Designing an antibody Fv against a Sphingomonas RelE/ParE family toxin

The target is a type II toxin-antitoxin system RelE/ParE family toxin from Sphingomonas: MTGVKIRAAARQDISDIWRYTAQTWGVAQADTYVLAIDDAIMRLARRPQSAPRCDWIRTGYRRMKAGAHYVFARVEGDRVVIIRVLHERMNLPEHLDDEDPDPSG

The starting Fv, numbered sequentially along each chain, is: VH: QVQLQESGPGLVAPSQSLSITCTVSGFSLTSNNVNWVRQPPGKGLEWLGMIQDGGKTNYNSALKSRLSISKDNSKSQVFLKMNSLHTDDTARYYCARMEPPSLDYWGQGTTLTVSS VL: DIVLTQSPASLSASVGETVTITCRASGNIEVFLAWYQQKQGKSPQLLVYYADNLEDGVPSRFSGSGSGTQYSLKINSLQPDDFGSYYCQHGYKPPITFGGGTKLEIK

Predicted complex (target, then binder):
């Protein structure tokens, strides 16, 4: 399996999605939704070159849908880097940044 | 298989109370939200409320003073209670499972007639 | 509360035609919009969720679109089985509401 790095911004995105969903619909629904995001991440990691390209948004990026969100990723060597998890109406290039201000993992 | 089934009194007099039970199978009430929706004869769908996995409830703003939703997780039952019935409450009452933000499985519904 | 306005209220069309039903929200619901089909005497059935995702088993001639306050359901190449009532529903936040419905009748 290709290695996966989740950038700090993407981890924050997932945390924000969980919090909103838990507050609005309940903790079990938030857990289920985040599991769907994790499943999208795993699908990207298994076959990164077959994930849908989104070069019209940012060159070299790929995306995978999870509910009302997209998981955005880029292949870096032998790893898949999860850049952001954004609402599908936030696919604008200004929300994507190649630099991770607080890399961990 | 996911299934929901409503059961209720059928006919009730005005000013009395409605109690309808939704019995579910194929999913757990501790992991899923259940909603109530009604449909007057020949008219559209009206959301009444929901009960969340943790027991929190949300109600239709216009009806909330008359509505109460509760559940028994161990019996797989959700209960709708409506007080001070009017003839305008005549409708088919559905329970439905919610996978937010949508209602993916519906019961057959049960008809309530409010008449003297 | 967010109000959903569906149009048209009724629509007559022939088998093989393409039709579009619209749903306008009184406030931004992002993409938290679902569509339901209800055949006479039956319970509603989910067709579309998150504005443009087809529920499993729904034929590909159905498609949803829209964002913000404007949404559409399109049915290509109408089949006899497609006639009935259609409802939009927002799930942006409680309370959730339905549109007034559209009756789709065979011409």
């Amino acid at each position: 399996m290709t290695g996966v790095k989740i950038r700090a911004a993407a981890r924050q995105d997932i945390s924000d999605i969980w919090r909103y969903t838990a507050q609005t619909w309940g903790v079990a629904q938030a857990d289920t939704y985040v599991l769907a995001i994790d499943d999208a991440i795993m699908r990207l990691a298994r076959r990164p070159q077959s994930a849908p390209r989104c070069d019209w948004i940012r060159t070299g990026y790929r995306r995978m849908k999870a509910g009302a969100h997209y998981v955005f990723a880029r292949v870096e060597g032998d790893r898949v880097v999860i850049i952001r998890v954004l609402h599908e109406r936030m696919n604008l290039p200004e929300h994507l940044d190649d630099e991770d201000p607080d890399p961990s993992g | 298989q996911v299934q929901l089934q409503e059961s209720g009194p059928g006919l009730v007099a005005p000013s009395q109370s409605l109690s309808i039970t939704c019995t579910v199978s194929g999913f757990s009430l501790t992991s899923n939200n259940v909603n109530w929706v009604r449909q007057p004869p020949g008219k559209g769908l009206e959301w009444l409320g929901m009960i969340q996995d943790g027991g929190k409830t949300n109600y239709n703003s216009a009806l909330k003073s008359r509505l109460s939703i509760s559940k028994d997780n161990s019996k797989s039952q959700v209960f709708l209670k409506m007080n001070s019935l009017h003839t305008d409450d005549t409708a088919r009452y559905y329970c439905a499972r919610m996978e937010p933000p949508s209602l993916d499985y519906w019961g057959q519904g049960t008809t309530l007639t409010v008449s003297s | 509360d967010i109000v959903l306005t569906q149009s048209p209220a009724s629509l007559s069309a022939s088998v093989g035609e393409t039709v579009t039903i619209t749903c306008r929200a009184s406030g931004n619901i992002e993409v938290f919009l679902a569509w339901y089909q209800q055949k006479q005497g039956k319970s509603p059935q989910l067709l579309v969720y998150y504005a443009d995702n087809l529920e499993d088993g729904v034929p590909s001639r159905f498609s949803g679109s829209g964002s913000g306050t404007q949404y559409s359901l399109k049915i290509n190449s109408l089949q006899p089985d497609d006639f009935g009532s259609y409802y939009c529903q927002h799930g942006y936040k409680p309370p959730i509401t339905f549109g007034g419905g559209t009756k789709l009748e065979i011409k």

All structures and binding effects here are computed rather than measured, and may be mistaken.

The first candidate changes the binder by light-chain p.Ile29Val. What follows for predicted binding is no net effect. Neither side chain at this CDR-L1 position touches the target steadily. Neighbouring light-chain Glu30 gains a backbone hydrogen bond to target His87, but the starting design remains the template, the best design so far.

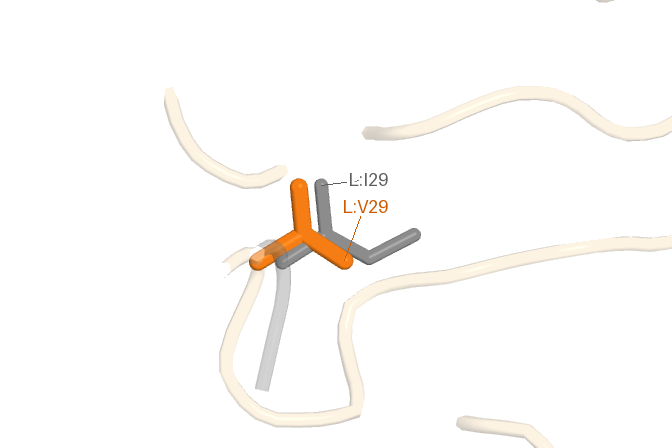
Light-chain p.Ile29Val has no target residue near enough to draw; close-ups show old side chains in gray, new ones in orange and target residues in blue. These views use one predicted model apiece and draw its polar contacts as dashes; the text goes by what most predictions agree on, which may be fewer bonds.

Under heavy-chain p.Thr30Arg/p.Asn32Ser/p.Asn33Thr, predicted binding is severely impaired. In the template's CDR-H1, Thr30 and Asn32 only graze the target, whereas Asn33 hydrogen-bonds to the backbone of target Trp25 and packs against target Gln29. The candidate has no reliable pose, so Asn33 is only a suspect.

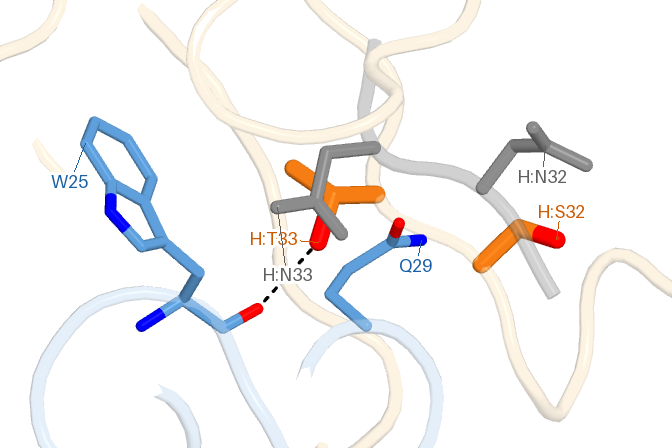
Heavy-chain p.Asn32Ser/p.Asn33Thr, with target Trp25 and Gln29.

If light-chain p.Pro94Leu goes ahead, the template is expected to be much the better binder. This CDR-L3 proline rests against target Trp25, and with leucine no convincing complex emerges. Both residues are nonpolar, so proline's compact ring or its restraint of the loop probably matters.

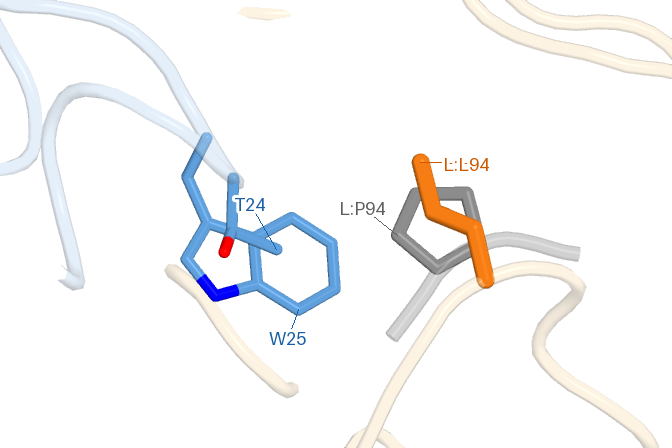
Light-chain p.Pro94Leu, with target Thr24 and Trp25.

The candidate with heavy-chain p.Asn33Gly is a far weaker predicted hit than the template. Glycine removes the amide that bonds to the backbone of target Trp25 and loosens the loop, leaving the pose uncertain. This isolated mutation shows that losing Asn33 is enough for a large predicted loss.

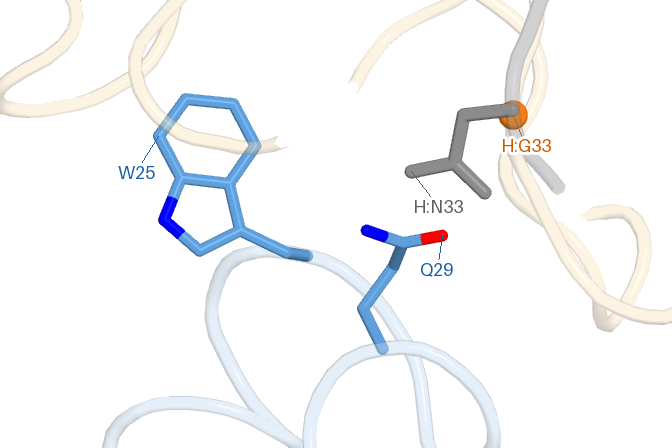
Heavy-chain p.Asn33Gly, with target Trp25 and Gln29.

The complex bearing heavy-chain p.Ser31Tyr/p.Asn33Lys/p.Pro100Ser is predicted to be much looser than the template's. Originally, Ser31 makes a backbone hydrogen bond to target Gln29, and Pro100 in CDR-H3 packs against target Trp25 and Gln29. No dependable pose remains. Replacing Asn33 with a long, charged lysine could suffice, so we learn little about the other positions.

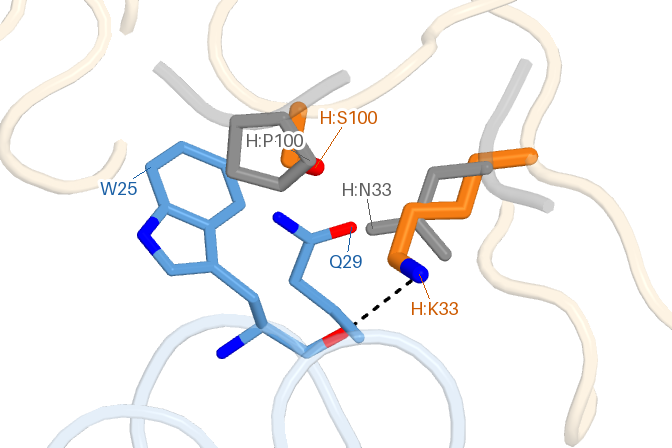
Heavy-chain p.Asn33Lys/p.Pro100Ser, with target Trp25 and Gln29.

The binder is next changed by heavy-chain p.Ser31Thr and light-chain p.Phe32Ile/p.Tyr50Ala. What follows is a large predicted impairment. Light-chain Phe32 lies against target Ala68, and Tyr50 in CDR-L2 covers target Gly67 and Ala68. Flat rings suit such small residues, and removing both may explain why the candidate cannot be placed reliably, though the heavy-chain mutation could contribute.

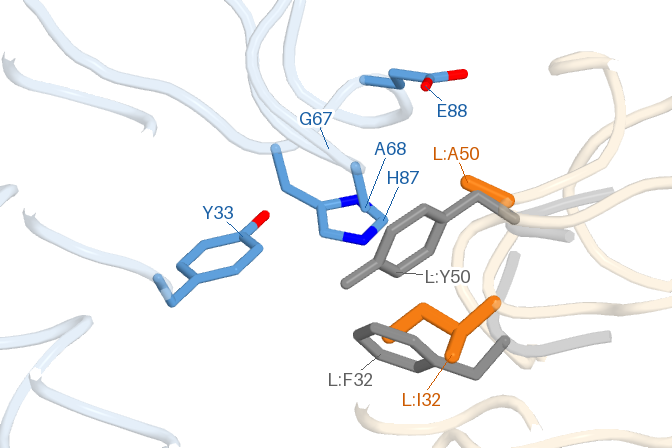
Light-chain p.Phe32Ile/p.Tyr50Ala, with target Tyr33, Gly67, Ala68, His87 and Glu88.

Under heavy-chain p.Pro100Arg and light-chain p.Ile96Asp, modelled binding is greatly impaired. The proline packs against target Trp25 and the CDR-L3 isoleucine brushes it. Burying charges beside this ring is plausibly costly, but without a trustworthy pose neither mutation can be singled out.

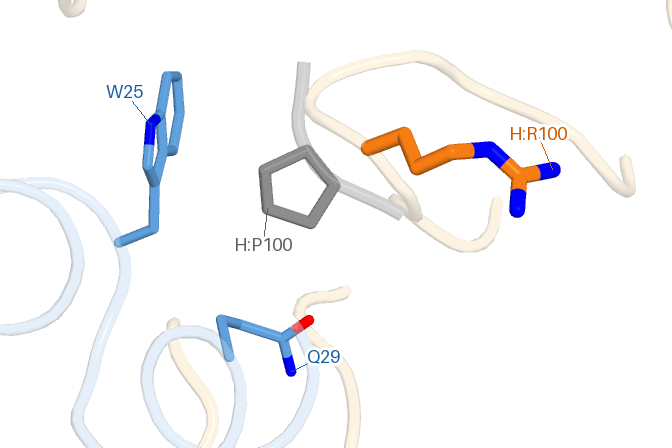
Heavy-chain p.Pro100Arg laid onto the template's pose, with target Trp25 and Gln29.

With heavy-chain p.Met98Phe and light-chain p.Tyr50Leu, the template is predicted to stay far ahead. Flexible Met98 in CDR-H3 fits against target Trp25, where a rigid ring may not, and leucine lacks the flat face that Tyr50 offers target Gly67 and Ala68. Either could account for the unresolved pose.

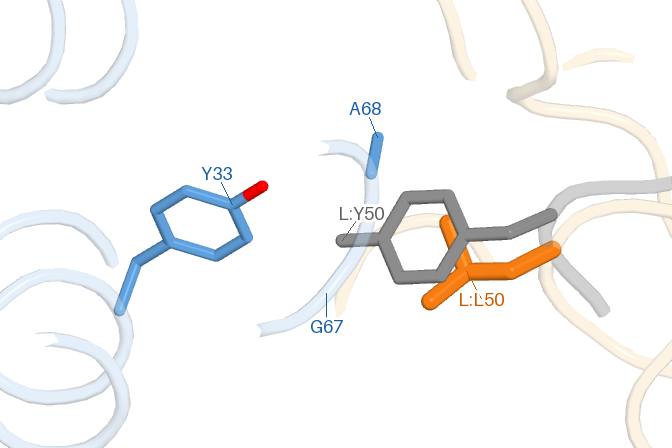
Light-chain p.Tyr50Leu, with target Tyr33, Gly67 and Ala68.

The candidate with heavy-chain p.Asp53Tyr/p.Pro100Leu and light-chain p.Tyr92Leu is a much weaker predicted hit. In the template, Asp53 in CDR-H2 hydrogen-bonds to target Gln29 and the backbone of target Ala28, a role that bulky tyrosine seems unlikely to fill. Pro100's packing and light-chain Tyr92's backbone hydrogen bond to target Tyr20 are also at stake, and no credible pose separates these effects.

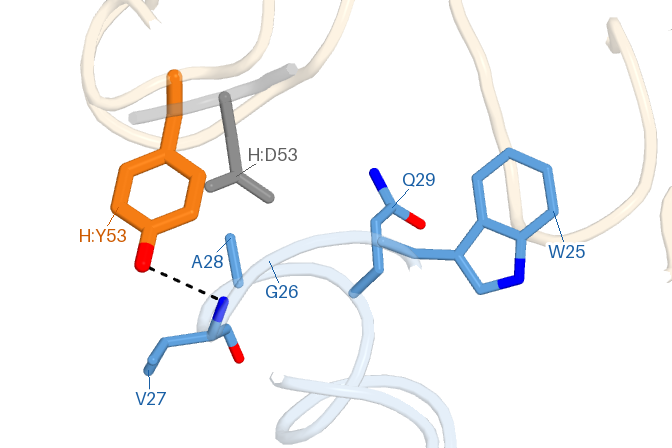
Heavy-chain p.Asp53Tyr, with target Trp25, Gly26, Val27, Ala28 and Gln29.

The complex bearing light-chain p.Phe32Tyr is predicted to be tighter than the template's. The ring keeps its contact with target Ala68 and now also packs against and hydrogen-bonds to target His87. The added hydroxyl probably supplies the gain while preserving the aromatic fit. This candidate becomes the template.

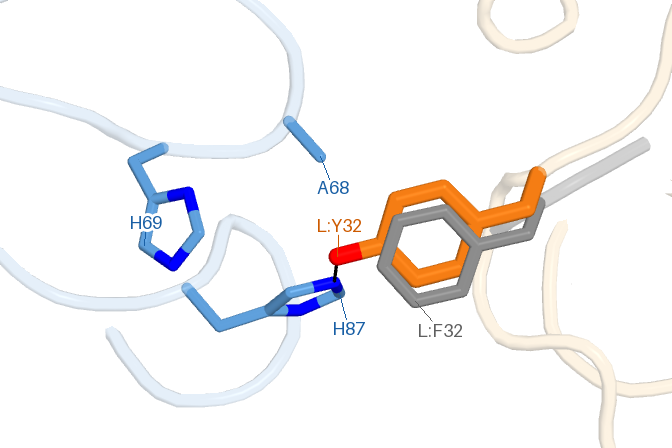
Light-chain p.Phe32Tyr, with target Ala68, His69 and His87.

The binder is now changed by heavy-chain p.Asn33Gln/p.Asp53Glu and light-chain p.Asn53Ser. The predicted result is severe impairment, with no settled pose. Both heavy-chain mutations keep the functional group but add a methylene, which may misplace their hydrogen bonds to the target backbone around Trp25 and Ala28. Light-chain Asn53's hydrogen bond to target Lys65 is a further possible casualty.

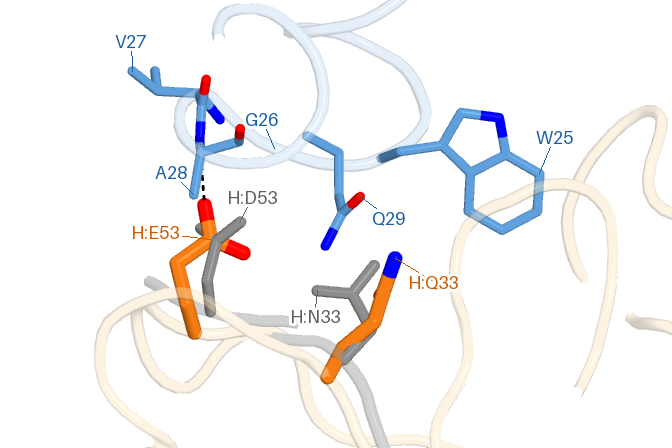
Heavy-chain p.Asn33Gln/p.Asp53Glu, with target Trp25, Gly26, Val27, Ala28 and Gln29.

Under heavy-chain p.Pro101Phe and light-chain p.Val31Gly, predicted binding is improved. Pro101 has no steady target contact, but phenylalanine reaches from CDR-H3 to target Thr21, Trp25 and Tyr33. Glycine largely gives up valine's packing against target Glu88. Nearby, heavy-chain Met98 gains a backbone hydrogen bond to target Gln29, while heavy-chain Ser31 loses its own. The new aromatic packing is the likeliest benefit, although it is not tested alone. Both mutations enter the template.

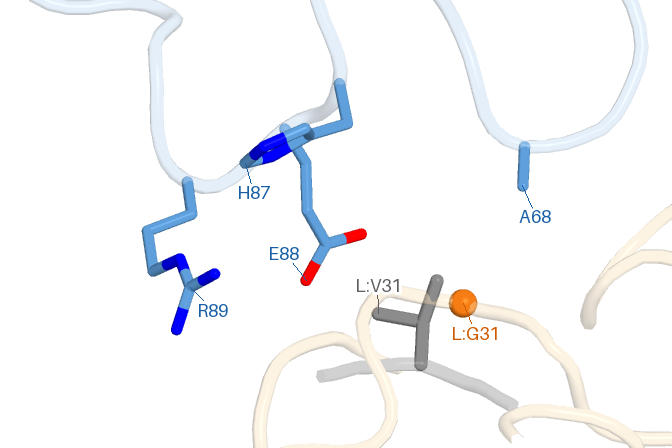
Light-chain p.Val31Gly, with target Ala68, His87, Glu88 and Arg89.

If light-chain p.Asn28Glu/p.Glu30His/p.Gly91Met goes ahead, the template is expected to remain the better binder. The salt bridge to target Arg89 passes from Glu30 to Glu28, and His30 hydrogen-bonds to target His87. Met91 packs against target Trp25, which glycine only skims, while heavy-chain Phe101 loses contact with target Thr21. Crowding near the tryptophan is possible, but these largely favorable contacts do not clearly explain the decline.

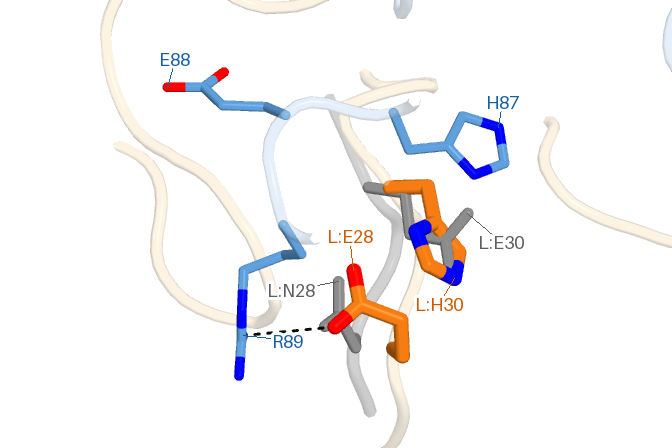
Light-chain p.Asn28Glu/p.Glu30His, with target His87, Glu88 and Arg89.

The candidate with heavy-chain p.Pro100Leu and light-chain p.Gly91Arg/p.Pro94Thr is a far weaker predicted hit, and its pose is uncertain. In the template, Pro100 now meets target Gln29, Thr32 and Tyr33, and Pro94 meets target Thr24 and Trp25. Losing Pro94 has already proved costly in the model, and arginine at light-chain 91 may add unwelcome bulk and charge beside the tryptophan.

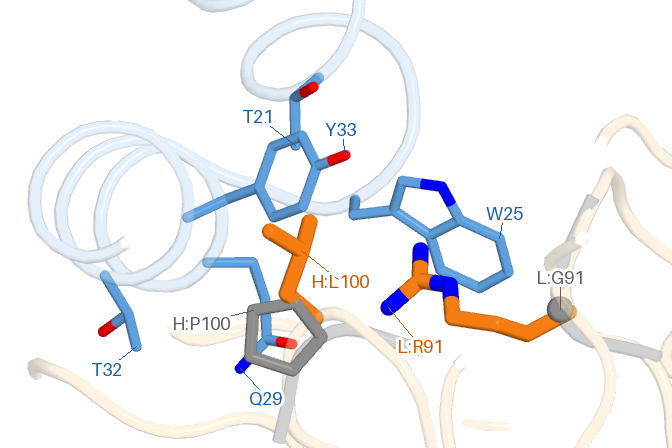
Heavy-chain p.Pro100Leu and light-chain p.Gly91Arg laid onto the template's pose, with target Thr21, Trp25, Gln29, Thr32 and Tyr33.

The complex bearing light-chain p.Tyr32Ile/p.Asp52Tyr/p.Tyr92Trp is predicted to be much looser. Ile32 still packs against target Ala68, and Trp92, like the tyrosine it replaces, barely reaches the target. Tyr52, however, cannot keep aspartate's salt bridge with target Lys65, and light-chain Tyr50 loses its backbone hydrogen bond to that residue. Losing this polar anchor in CDR-L2 is the most plausible cause.

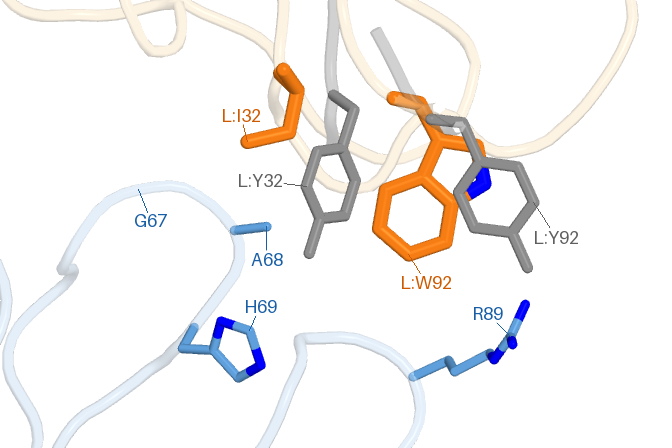
Light-chain p.Tyr32Ile/p.Tyr92Trp, with target Gly67, Ala68, His69 and Arg89.

The binder is then changed by heavy-chain p.Pro100Glu and light-chain p.Tyr32Phe/p.Asn53Thr. What follows is a predicted enhancement. Glu100 only grazes target Gln29 and Thr32, where proline packed, and heavy-chain Phe101 takes up contact with Gln29 as heavy-chain Asn33 and Met98 release it. Light-chain Tyr32 no longer bonds to target His87 in this template, so its hydroxyl may be dispensable, and Phe32 packs against target Tyr33 as well as Ala68. Thr53 gives up a marginal contact with target Lys65. The contacts do not reveal which mutation helps, and all three pass into the template.

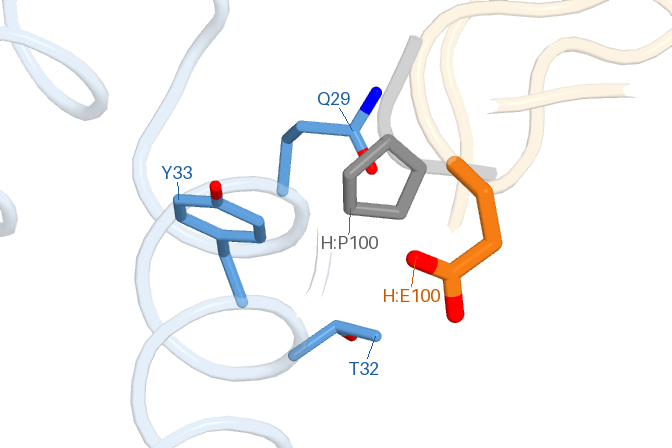
Heavy-chain p.Pro100Glu, with target Gln29, Thr32 and Tyr33.

Under heavy-chain p.Asp53Val and light-chain p.Tyr50Leu, predicted binding is severely impaired, and no reliable pose is found. Valine's side chain cannot reproduce aspartate's hydrogen bond to the backbone of target Ala28. Leucine removes the ring lying against target Tyr33 and Gly67. Either loss could be responsible.

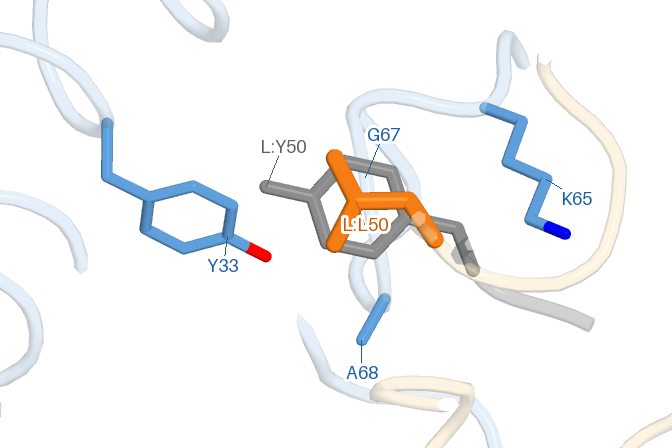
Light-chain p.Tyr50Leu, with target Tyr33, Lys65, Gly67 and Ala68.

The best design overall carries heavy-chain p.Pro100Glu/p.Pro101Phe and light-chain p.Val31Gly/p.Asn53Thr, with light-chain 32 back to phenylalanine. It is predicted to bind far better than the starting design, through a confidently modelled interface: VH: QVQLQESGPGLVAPSQSLSITCTVSGFSLTSNNVNWVRQPPGKGLEWLGMIQDGGKTNYNSALKSRLSISKDNSKSQVFLKMNSLHTDDTARYYCARMEEFSLDYWGQGTTLTVSS VL: DIVLTQSPASLSASVGETVTITCRASGNIEGFLAWYQQKQGKSPQLLVYYADTLEDGVPSRFSGSGSGTQYSLKINSLQPDDFGSYYCQHGYKPPITFGGGTKLEIK

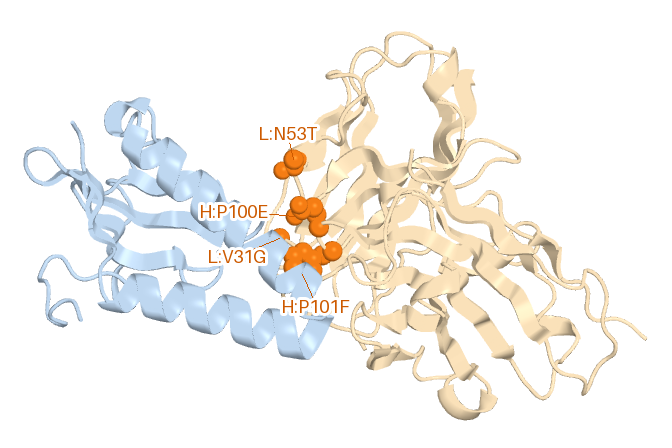
The whole final complex, with the target pale blue, the binder pale orange and side chains that differ from the start as orange spheres.

The predictions favor a binder that encloses target Trp25 in a mostly nonpolar pocket, built here from heavy-chain Met50, Gln52, Met98 and Phe101 and light-chain Pro94 and Ile96. The aromatic ring at heavy-chain 101 extends this packing to target Thr21, Gln29 and Tyr33. Around the pocket, polar heavy-chain Asn33, Gln52 and Asp53 hydrogen-bond to the target backbone between Thr24 and Ala28. On the light chain, the predictions favor aromatic rings at 32 and 50 over target Tyr33, Gly67 and Ala68, an aspartate at 52 for target Lys65, and a polar partner at 30 for target His87.

The clearest things to avoid are replacing heavy-chain Asn33 or light-chain Pro94, each costly in the model when mutated alone. Evidence from combined mutations also argues against replacing heavy-chain Asp53, removing the light-chain rings or the salt bridge to target Lys65, and putting bulk at light-chain 91 or charge at light-chain 96. Heavy-chain 100 need not be proline, but glutamate is the only replacement seen in a candidate with improved predicted binding.